# Tuning an antibody against ferredoxin

The target is ferredoxin: MEKQKMIEVLQFCAAQCTHCYDACQLEKEMDMSACMMHDQDCADLCRLTAQVLERKSENIDIFLKTTLVMCERCASECEKYPQMEHCKKCAEACRKCAEMCHEHELAHRE

The starting antibody Fv, numbered sequentially along each chain (H: heavy, L: light; target residues carry no prefix): VH: QVQLVQSGAEVKKPGASVKVSCKASGYILSRHQLHWVRQAPGQGLEWMGYIFTYLGRLKYNEKFKGKATMTSDTSASTAYMELSSLRSDDTAVYYCARLKSKISSGMDYWGQGTTVTVSS VL: DIVMTQSPSTLSASVGDRVTITCKASQSVQSELAWYQQKPGKAPKLLISDASSLESGVPSRFSGSGSGTEFTLTISSLQPDDFATYFCQQSLFTPWTFGQGTKLEIK

Co-folded model of the target and the binder:
Amino acid sequence: MEKQKMIEVLQFCAAQCTHCYDACQLEKEMDMSACMMHDQDCADLCRLTAQVLERKSENIDIFLKTTLVMCERCASECEKYPQMEHCKKCAEACRKCAEMCHEHELAHRE
Amino acid sequence: QVQLVQSGAEVKKPGASVKVSCKASGYILSRHQLHWVRQAPGQGLEWMGYIFTYLGRLKYNEKFKGKATMTSDTSASTAYMELSSLRSDDTAVYYCARLKSKISSGMDYWGQGTTVTVSS
Amino acid sequence: DIVMTQSPSTLSASVGDRVTITCKASQSVQSELAWYQQKPGKAPKLLISDASSLESGVPSRFSGSGSGTEFTLTISSLQPDDFATYFCQQSLFTPWTFGQGTKLEIK
Repeated sequence: MEKQKMIEVLQFCAAQCTHCYDACQLEKEMDMSACMMHDQDCADLCRLTAQVLERKSENIDIFLKTTLVMCERCASECEKYPQMEHCKKCAEACRKCAEMCHEHELAHRE
Repeated sequence: QVQLVQSGAEVKKPGASVKVSCKASGYILSRHQLHWVRQAPGQGLEWMGYIFTYLGRLKYNEKFKGKATMTSDTSASTAYMELSSLRSDDTAVYYCARLKSKISSGMDYWGQGTTVTVSS
Repeated sequence: DIVMTQSPSTLSASVGDRVTITCKASQSVQSELAWYQQKPGKAPKLLISDASSLESGVPSRFSGSGSGTEFTLTISSLQPDDFATYFCQQSLFTPWTFGQGTKLEIK
């Protein structure tokens, strides 16, 4: 798996989480605060992990493991609202990102 | 060599069910998403969903929820799709296909297809 | 659902021609687009992944380009083996969707 593609997946996931956060903020009929918290944390972490990959940090394994967990939690939260397009899209992006992190960990074998 | 071999053609009456198998060889079935795609006679391709056993993931096209049930048997390297309450408009060729990688946009290996015909 | 629209629906061409097939998405799919070739009675065959990446074993006369909402498959010099139906497919968001197909026929 090329590192450039990994960076693109992380950046897209961050963008979808940010979009979901913004859209949830406008929702008036439901309490979306848990979703918003997960969106913000996931977006920030995905952006940071993309930067860690860009600088070829030796600590990338720590960041990818943390990103995996965060993306799975964010996806699980967003999947509670499958009727909301922004939550559906965010969850799918997070699941793809988590799968990428998982695949890298298997190939690394450390 | 990666290969997906599907079960043979089926002729069914309305209301029956059918279970299509897809046996994988040359790779570890659970390590790739396995997709199901159908093609009605003279029609285009329609995505039905996927199973990804390694992460316990199932995803259905909403259109086929309640109609299709996807499962796998990793010890037999075989995926299955069961179609229930068959109607004449379920007549199609059903393909299984492997996703190349989790971040790839393409299905690189396909089964030969299984023709399911539903007629009264 | 993301609608994938191909043009033309049918294309008549001669051996040696340069042909171009387009695929338009109803919303951005970034580069999450694949092209398939399908011959009668056969399963689809992956030609291009990620909009422009040529699959192993696919002749170099095939190429793909585009991103976002508009994509092209080009065959630079048509061969007898290339007469088939071609499909684009997006994989950014579920349900994954295919274009309606472009049938490439002998003129």

All structures and outcomes here come from computation, not from experiment.

## The contacts with Phe12 and His102

L:Gln30 rests against the target's Phe12. What is the verdict on L:Gln30→Leu: tighter, looser or the same? Far looser, in the prediction. No reliable bound arrangement emerges, so we can only infer that the polar amide suits this spot better than leucine.

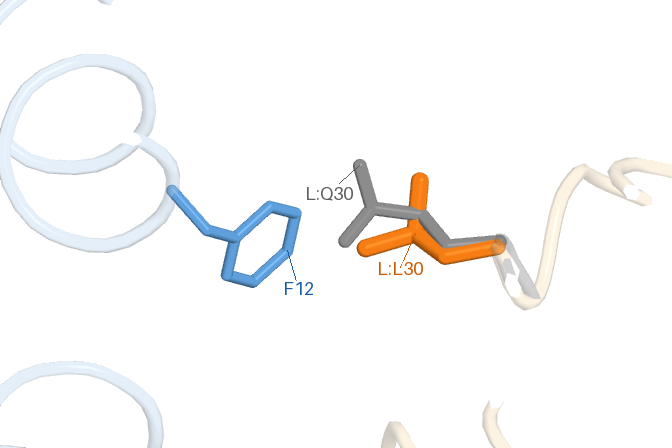
L:Gln30→Leu is laid onto the earlier pose beside Phe12, with the old side chain gray, the new one orange and the target blue. Throughout, dashed lines are the polar contacts of just the one model drawn; some don't hold up in repeat predictions, and the text doesn't count them.

H:Tyr54 lies against His102 and Leu106. If we introduce H:Tyr54→Leu + L:Gln30→Val, also changing the Phe12 contact, does predicted binding go down? Yes, it drops steeply. The antibody cannot be placed with confidence, and neither swap can be blamed alone.

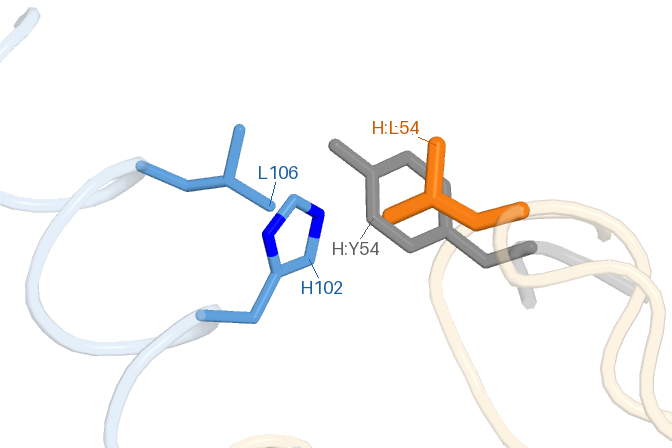
H:Tyr54→Leu is shown with His102 and Leu106.

H:Phe52 touches Glu99. Would H:Phe52→Leu + H:Tyr54→Val, replacing that ring and the one on His102 and Leu106, be preferred over the start? Yes, it is predicted to bind better, and both swaps carry forward. H:Leu52 keeps Glu99 and H:Val54 keeps His102, while H:Arg31 takes over Leu106 and H:Tyr50 gains a hydrogen bond to Glu99. Together, the smaller side chains may let their neighbours settle closer.

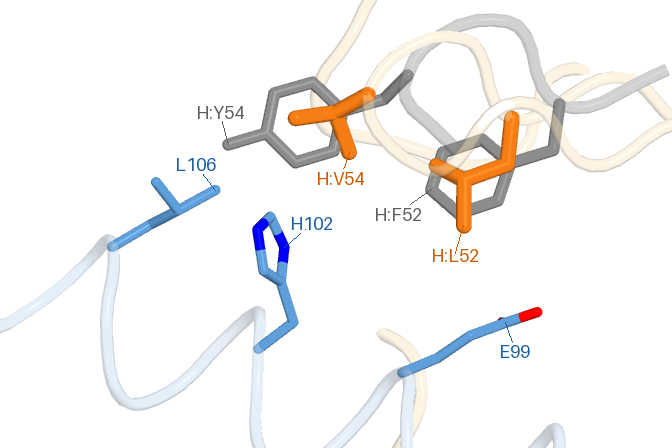
H:Phe52→Leu + H:Tyr54→Val is shown with Glu99, His102 and Leu106.

## The CDR3 loops

L:Thr94 sits against Glu92 and hydrogen-bonds to it through both backbone and side chain. If the best design so far acquires L:Thr94→Asn, which way does binding move? Sharply downward, the prediction says. No dependable complex forms in the model; perhaps the longer amide fits poorly where a short hydroxyl side chain sits.

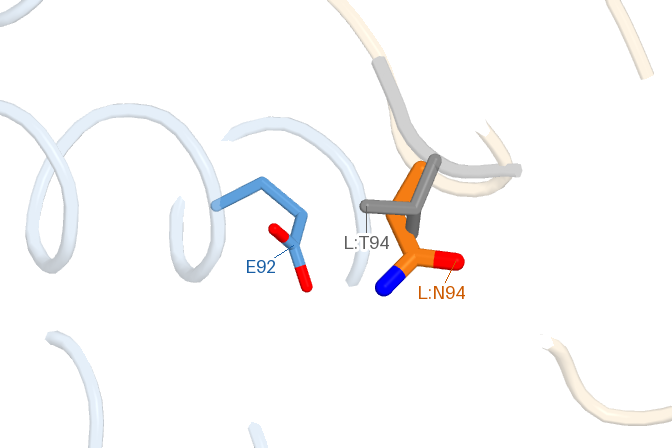
L:Thr94→Asn is shown with Glu92.

H:Ile103 contacts Glu2, Lys5 and Met100, while L:Phe93 contacts Phe12, Lys89 and Glu92. Does H:Ile103→Arg + L:Phe93→Arg improve recognition? No, predicted recognition is far worse, and the pose is uncertain. Both swaps put positive charge near a target lysine, a plausible penalty.

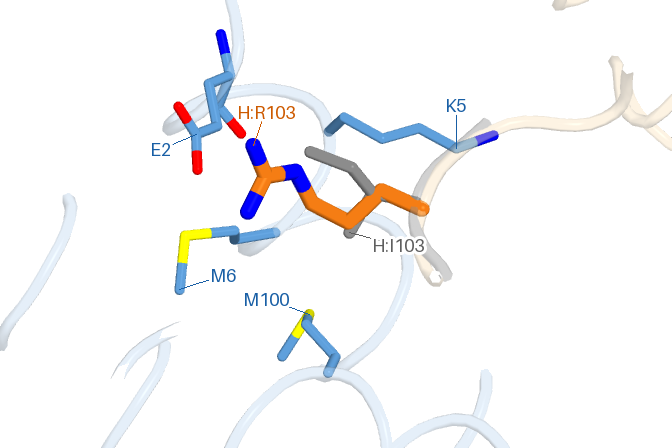
H:Ile103→Arg is laid onto the earlier pose near Glu2, Lys5, Met6 and Met100.

At those same two contact patches, is it correct that H:Ile103→Tyr + L:Phe93→Tyr outperforms the best design so far? No, it is predicted to underperform badly. With no trustworthy structure, the effects of the added ring and the added hydroxyl cannot be separated.

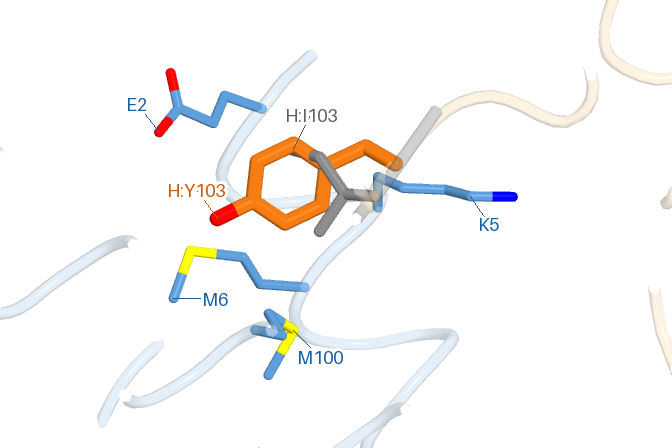
H:Ile103→Tyr is shown with Glu2, Lys5, Met6 and Met100.

H:Lys102 lies along Glu99 and Met100, and its backbone hydrogen-bonds to Glu103. Is H:Lys102→Trp + L:Phe93→Gln, which also removes the ring facing Phe12, tighter, looser or the same? Much looser, as modelled, with no convincing placement. The bulky tryptophan, the lost ring or both could be responsible.

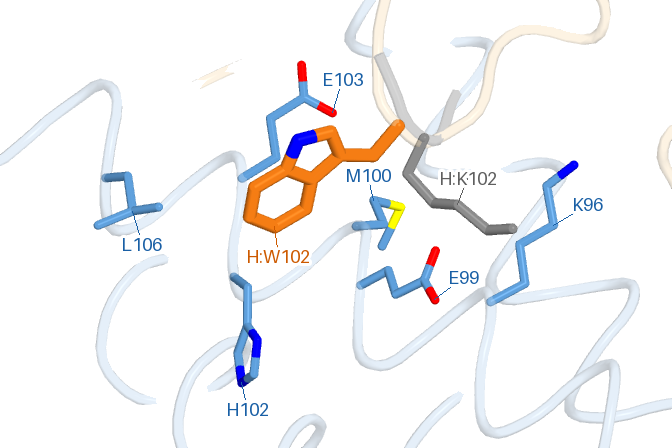
H:Lys102→Trp is shown with target residues including Glu99, Met100 and Glu103.

H:Ser101 only grazes Glu103. If we introduce H:Ser101→Asn, does binding go down? No, it is expected to hold about steady, and serine stays. Asparagine also just brushes Glu103, suggesting that this position contributes little.

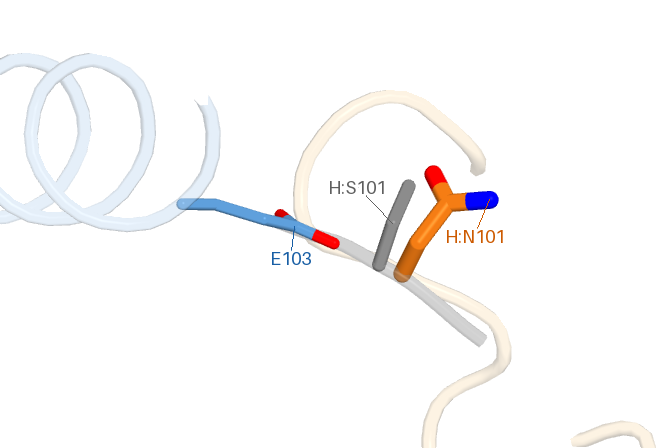
H:Ser101→Asn is shown with Glu103.

Would L:Phe93→Arg alone, replacing the ring against Phe12, Lys89 and Glu92, be preferred? No, the best design so far is predicted to bind far better. This single swap is enough to leave the complex unresolved. Arginine could in principle pair with Glu92, but probably loses aromatic packing and repels Lys89.

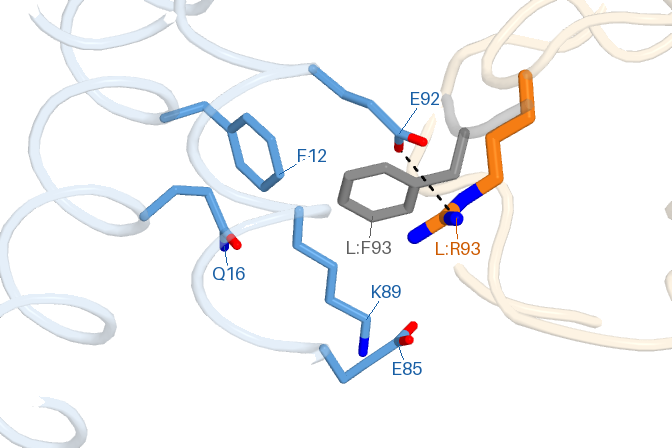
L:Phe93→Arg is shown with Phe12, Gln16, Glu85, Lys89 and Glu92.

Suppose that same ring grows, through L:Phe93→Trp: which way does binding move? Probably nowhere; the prediction stays flat, and phenylalanine remains. Tryptophan keeps the existing partners and also reaches Gln16. A larger ring seems to fit, but the extra contact brings no evident benefit.

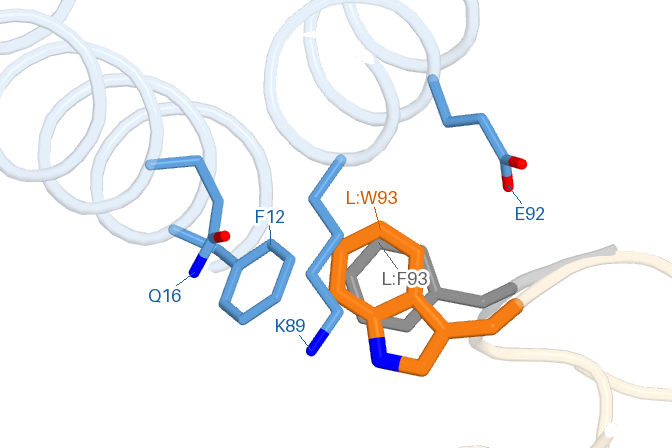
L:Phe93→Trp is shown with Phe12, Gln16, Lys89 and Glu92.

Does H:Lys102→Asn, shortening the residue that meets Glu99, Met100 and Glu103, improve recognition? Yes, predicted recognition improves, and the swap is kept. Asparagine retains the Glu99 contact and the backbone hydrogen bond, and leans on Glu103 instead of Met100. Next door, H:Ile103 gains Val9. The lysine makes no salt bridge despite its acidic surroundings, so trading its charge for a compact side chain may cost little and help the loop settle.

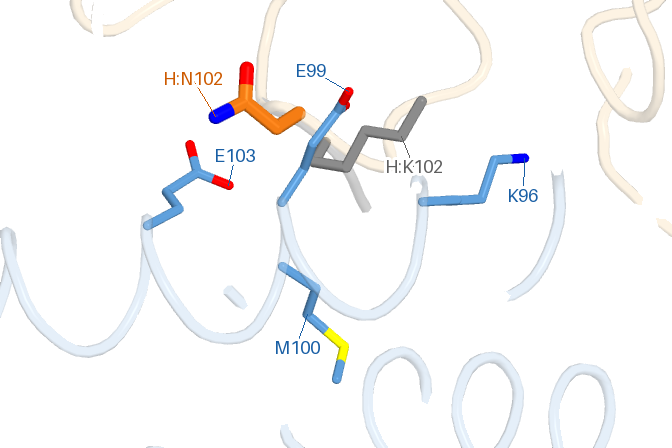
H:Lys102→Asn is shown with Lys96, Glu99, Met100 and Glu103.

L:Phe93 covers Phe12, Lys89 and Glu92, and L:Thr94 grips Glu92. Is it correct that L:Phe93→Trp + L:Thr94→Ser outperforms the best design so far? No, computed performance is on par, and neither swap is kept. Tryptophan again adds Gln16, while serine retains only the backbone hydrogen bond to Glu92. That bond may matter more than threonine's side-chain contacts.

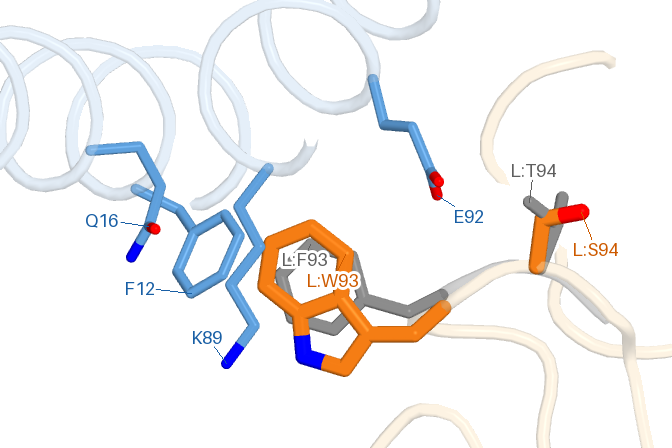
L:Phe93→Trp + L:Thr94→Ser is shown with Phe12, Gln16, Lys89 and Glu92.

## Around Glu99, Lys5 and Lys96

H:Leu52 rests on Glu99. What is the verdict on H:Leu52→Glu: tighter, looser or the same? Looser, by prediction. The new carboxylate lies near that of Glu99, so repulsion is the likely cause. H:Arg31 also loses Leu106, and a new hydrogen bond from H:Asn102 to the Glu99 backbone does not compensate.

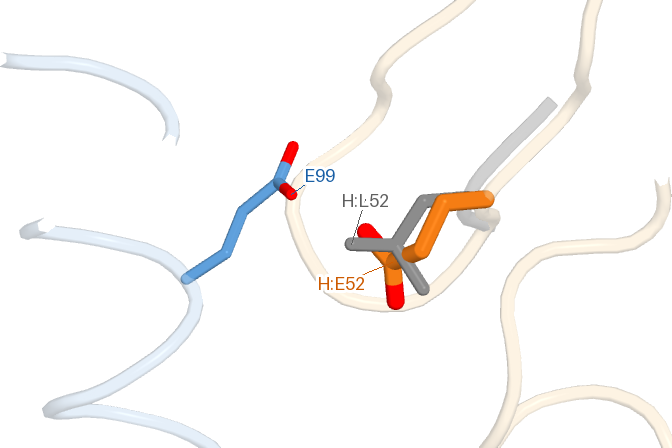
H:Leu52→Glu is shown with Glu99.

L:Glu32 forms salt bridges with Lys5 and Lys96. If we introduce L:Glu32→Tyr, does predicted binding go down? Yes, it drops. Tyrosine touches both lysines but cannot balance their charge, which probably explains the loss. H:Ile103 also trades Val9 for Glu2.

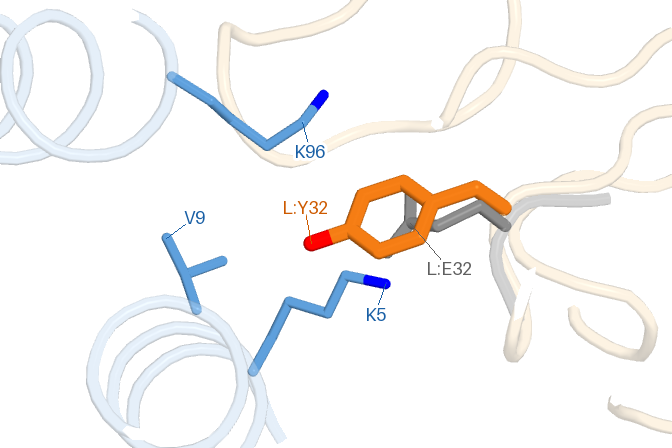
L:Glu32→Tyr is shown with Lys5, Val9 and Lys96.

H:Leu55 presses against Glu99 and His102, and L:Gln30 against Phe12. Would H:Leu55→Ser + L:Gln30→Ile be preferred? No, the best design so far is expected to bind better. Serine hardly reaches His102 and loses Glu99, while isoleucine keeps Phe12 and H:Val54 picks up Leu106. Lost leucine packing is a plausible cause, though losing glutamine may also count.

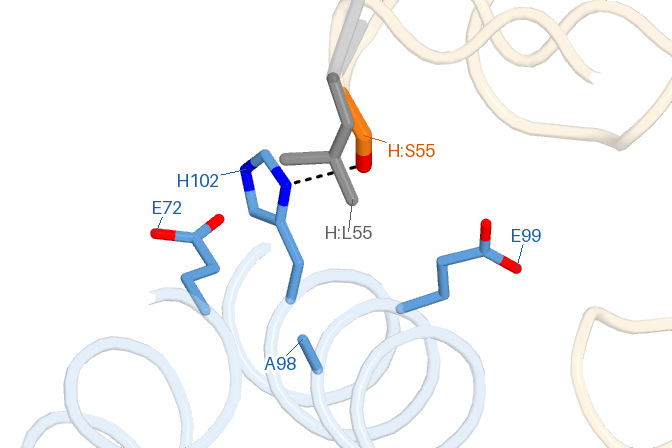
H:Leu55→Ser is shown with Glu72, Ala98, Glu99 and His102.

H:Ile103 now contacts Met1, Lys5, Val9 and Met100, while L:Ser91 skims Lys96. If the design acquires H:Ile103→Tyr + L:Ser91→Gly, which way does binding move? Upward, the prediction says, and both swaps are kept. Tyrosine holds Lys5 and Met100 and exchanges Met1 and Val9 for Lys96 and Glu103. H:Asn102 stops packing against Glu103, and glycine remains at the fringe of Lys96.

Glycine may make room for the ring, but neither swap is tested alone. The same tyrosine fares badly earlier, alongside L:Tyr93 and H:Lys102, so its surroundings appear to matter.

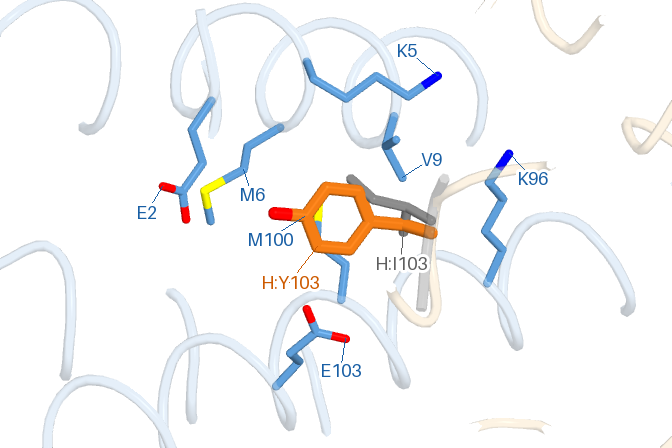
H:Ile103→Tyr is shown with target residues including Lys5, Lys96, Met100 and Glu103.

## The whole interface

The best design overall carries H:Phe52→Leu + H:Tyr54→Val + H:Lys102→Asn + H:Ile103→Tyr + L:Ser91→Gly. It is predicted to bind far better than the start, with moderate confidence in the modelled interface.

Its sequence is: VH: QVQLVQSGAEVKKPGASVKVSCKASGYILSRHQLHWVRQAPGQGLEWMGYILTVLGRLKYNEKFKGKATMTSDTSASTAYMELSSLRSDDTAVYYCARLKSNYSSGMDYWGQGTTVTVSS VL: DIVMTQSPSTLSASVGDRVTITCKASQSVQSELAWYQQKPGKAPKLLISDASSLESGVPSRFSGSGSGTEFTLTISSLQPDDFATYFCQQGLFTPWTFGQGTKLEIK

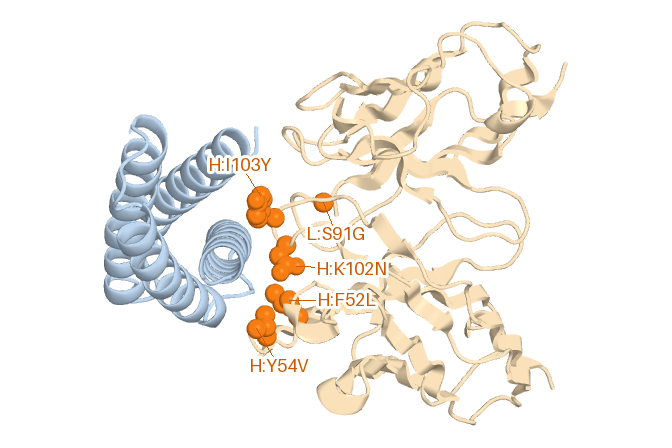
The final complex shows the target in pale blue and the antibody in pale orange, with changed side chains as orange spheres.

The predictions favor matching the target's charges: acidic L:Glu32 at Lys5 and Lys96, L:Asp50 at Lys5, H:Lys59 at Glu92 and H:Arg31 at Glu110. Of these, only L:Glu32 is tested directly.

Around Glu99 and His102, they favor aliphatic side chains at H:Leu52, H:Val54 and H:Leu55, with H:Gln33 and H:Tyr50 hydrogen-bonding to Glu99. In the heavy CDR3, they prefer compact, polar H:Asn102 and aromatic H:Tyr103 over Met100, the latter accompanied by L:Gly91. Near Phe12 and Glu92, they favor keeping L:Gln30, phenylalanine or tryptophan at L:93, and threonine at L:94, where serine is tolerated alongside L:Trp93.

They disfavor an acid at H:52 facing Glu99, tyrosine in place of the L:Glu32 salt bridges, leucine at L:30, arginine at L:93 and asparagine at L:94.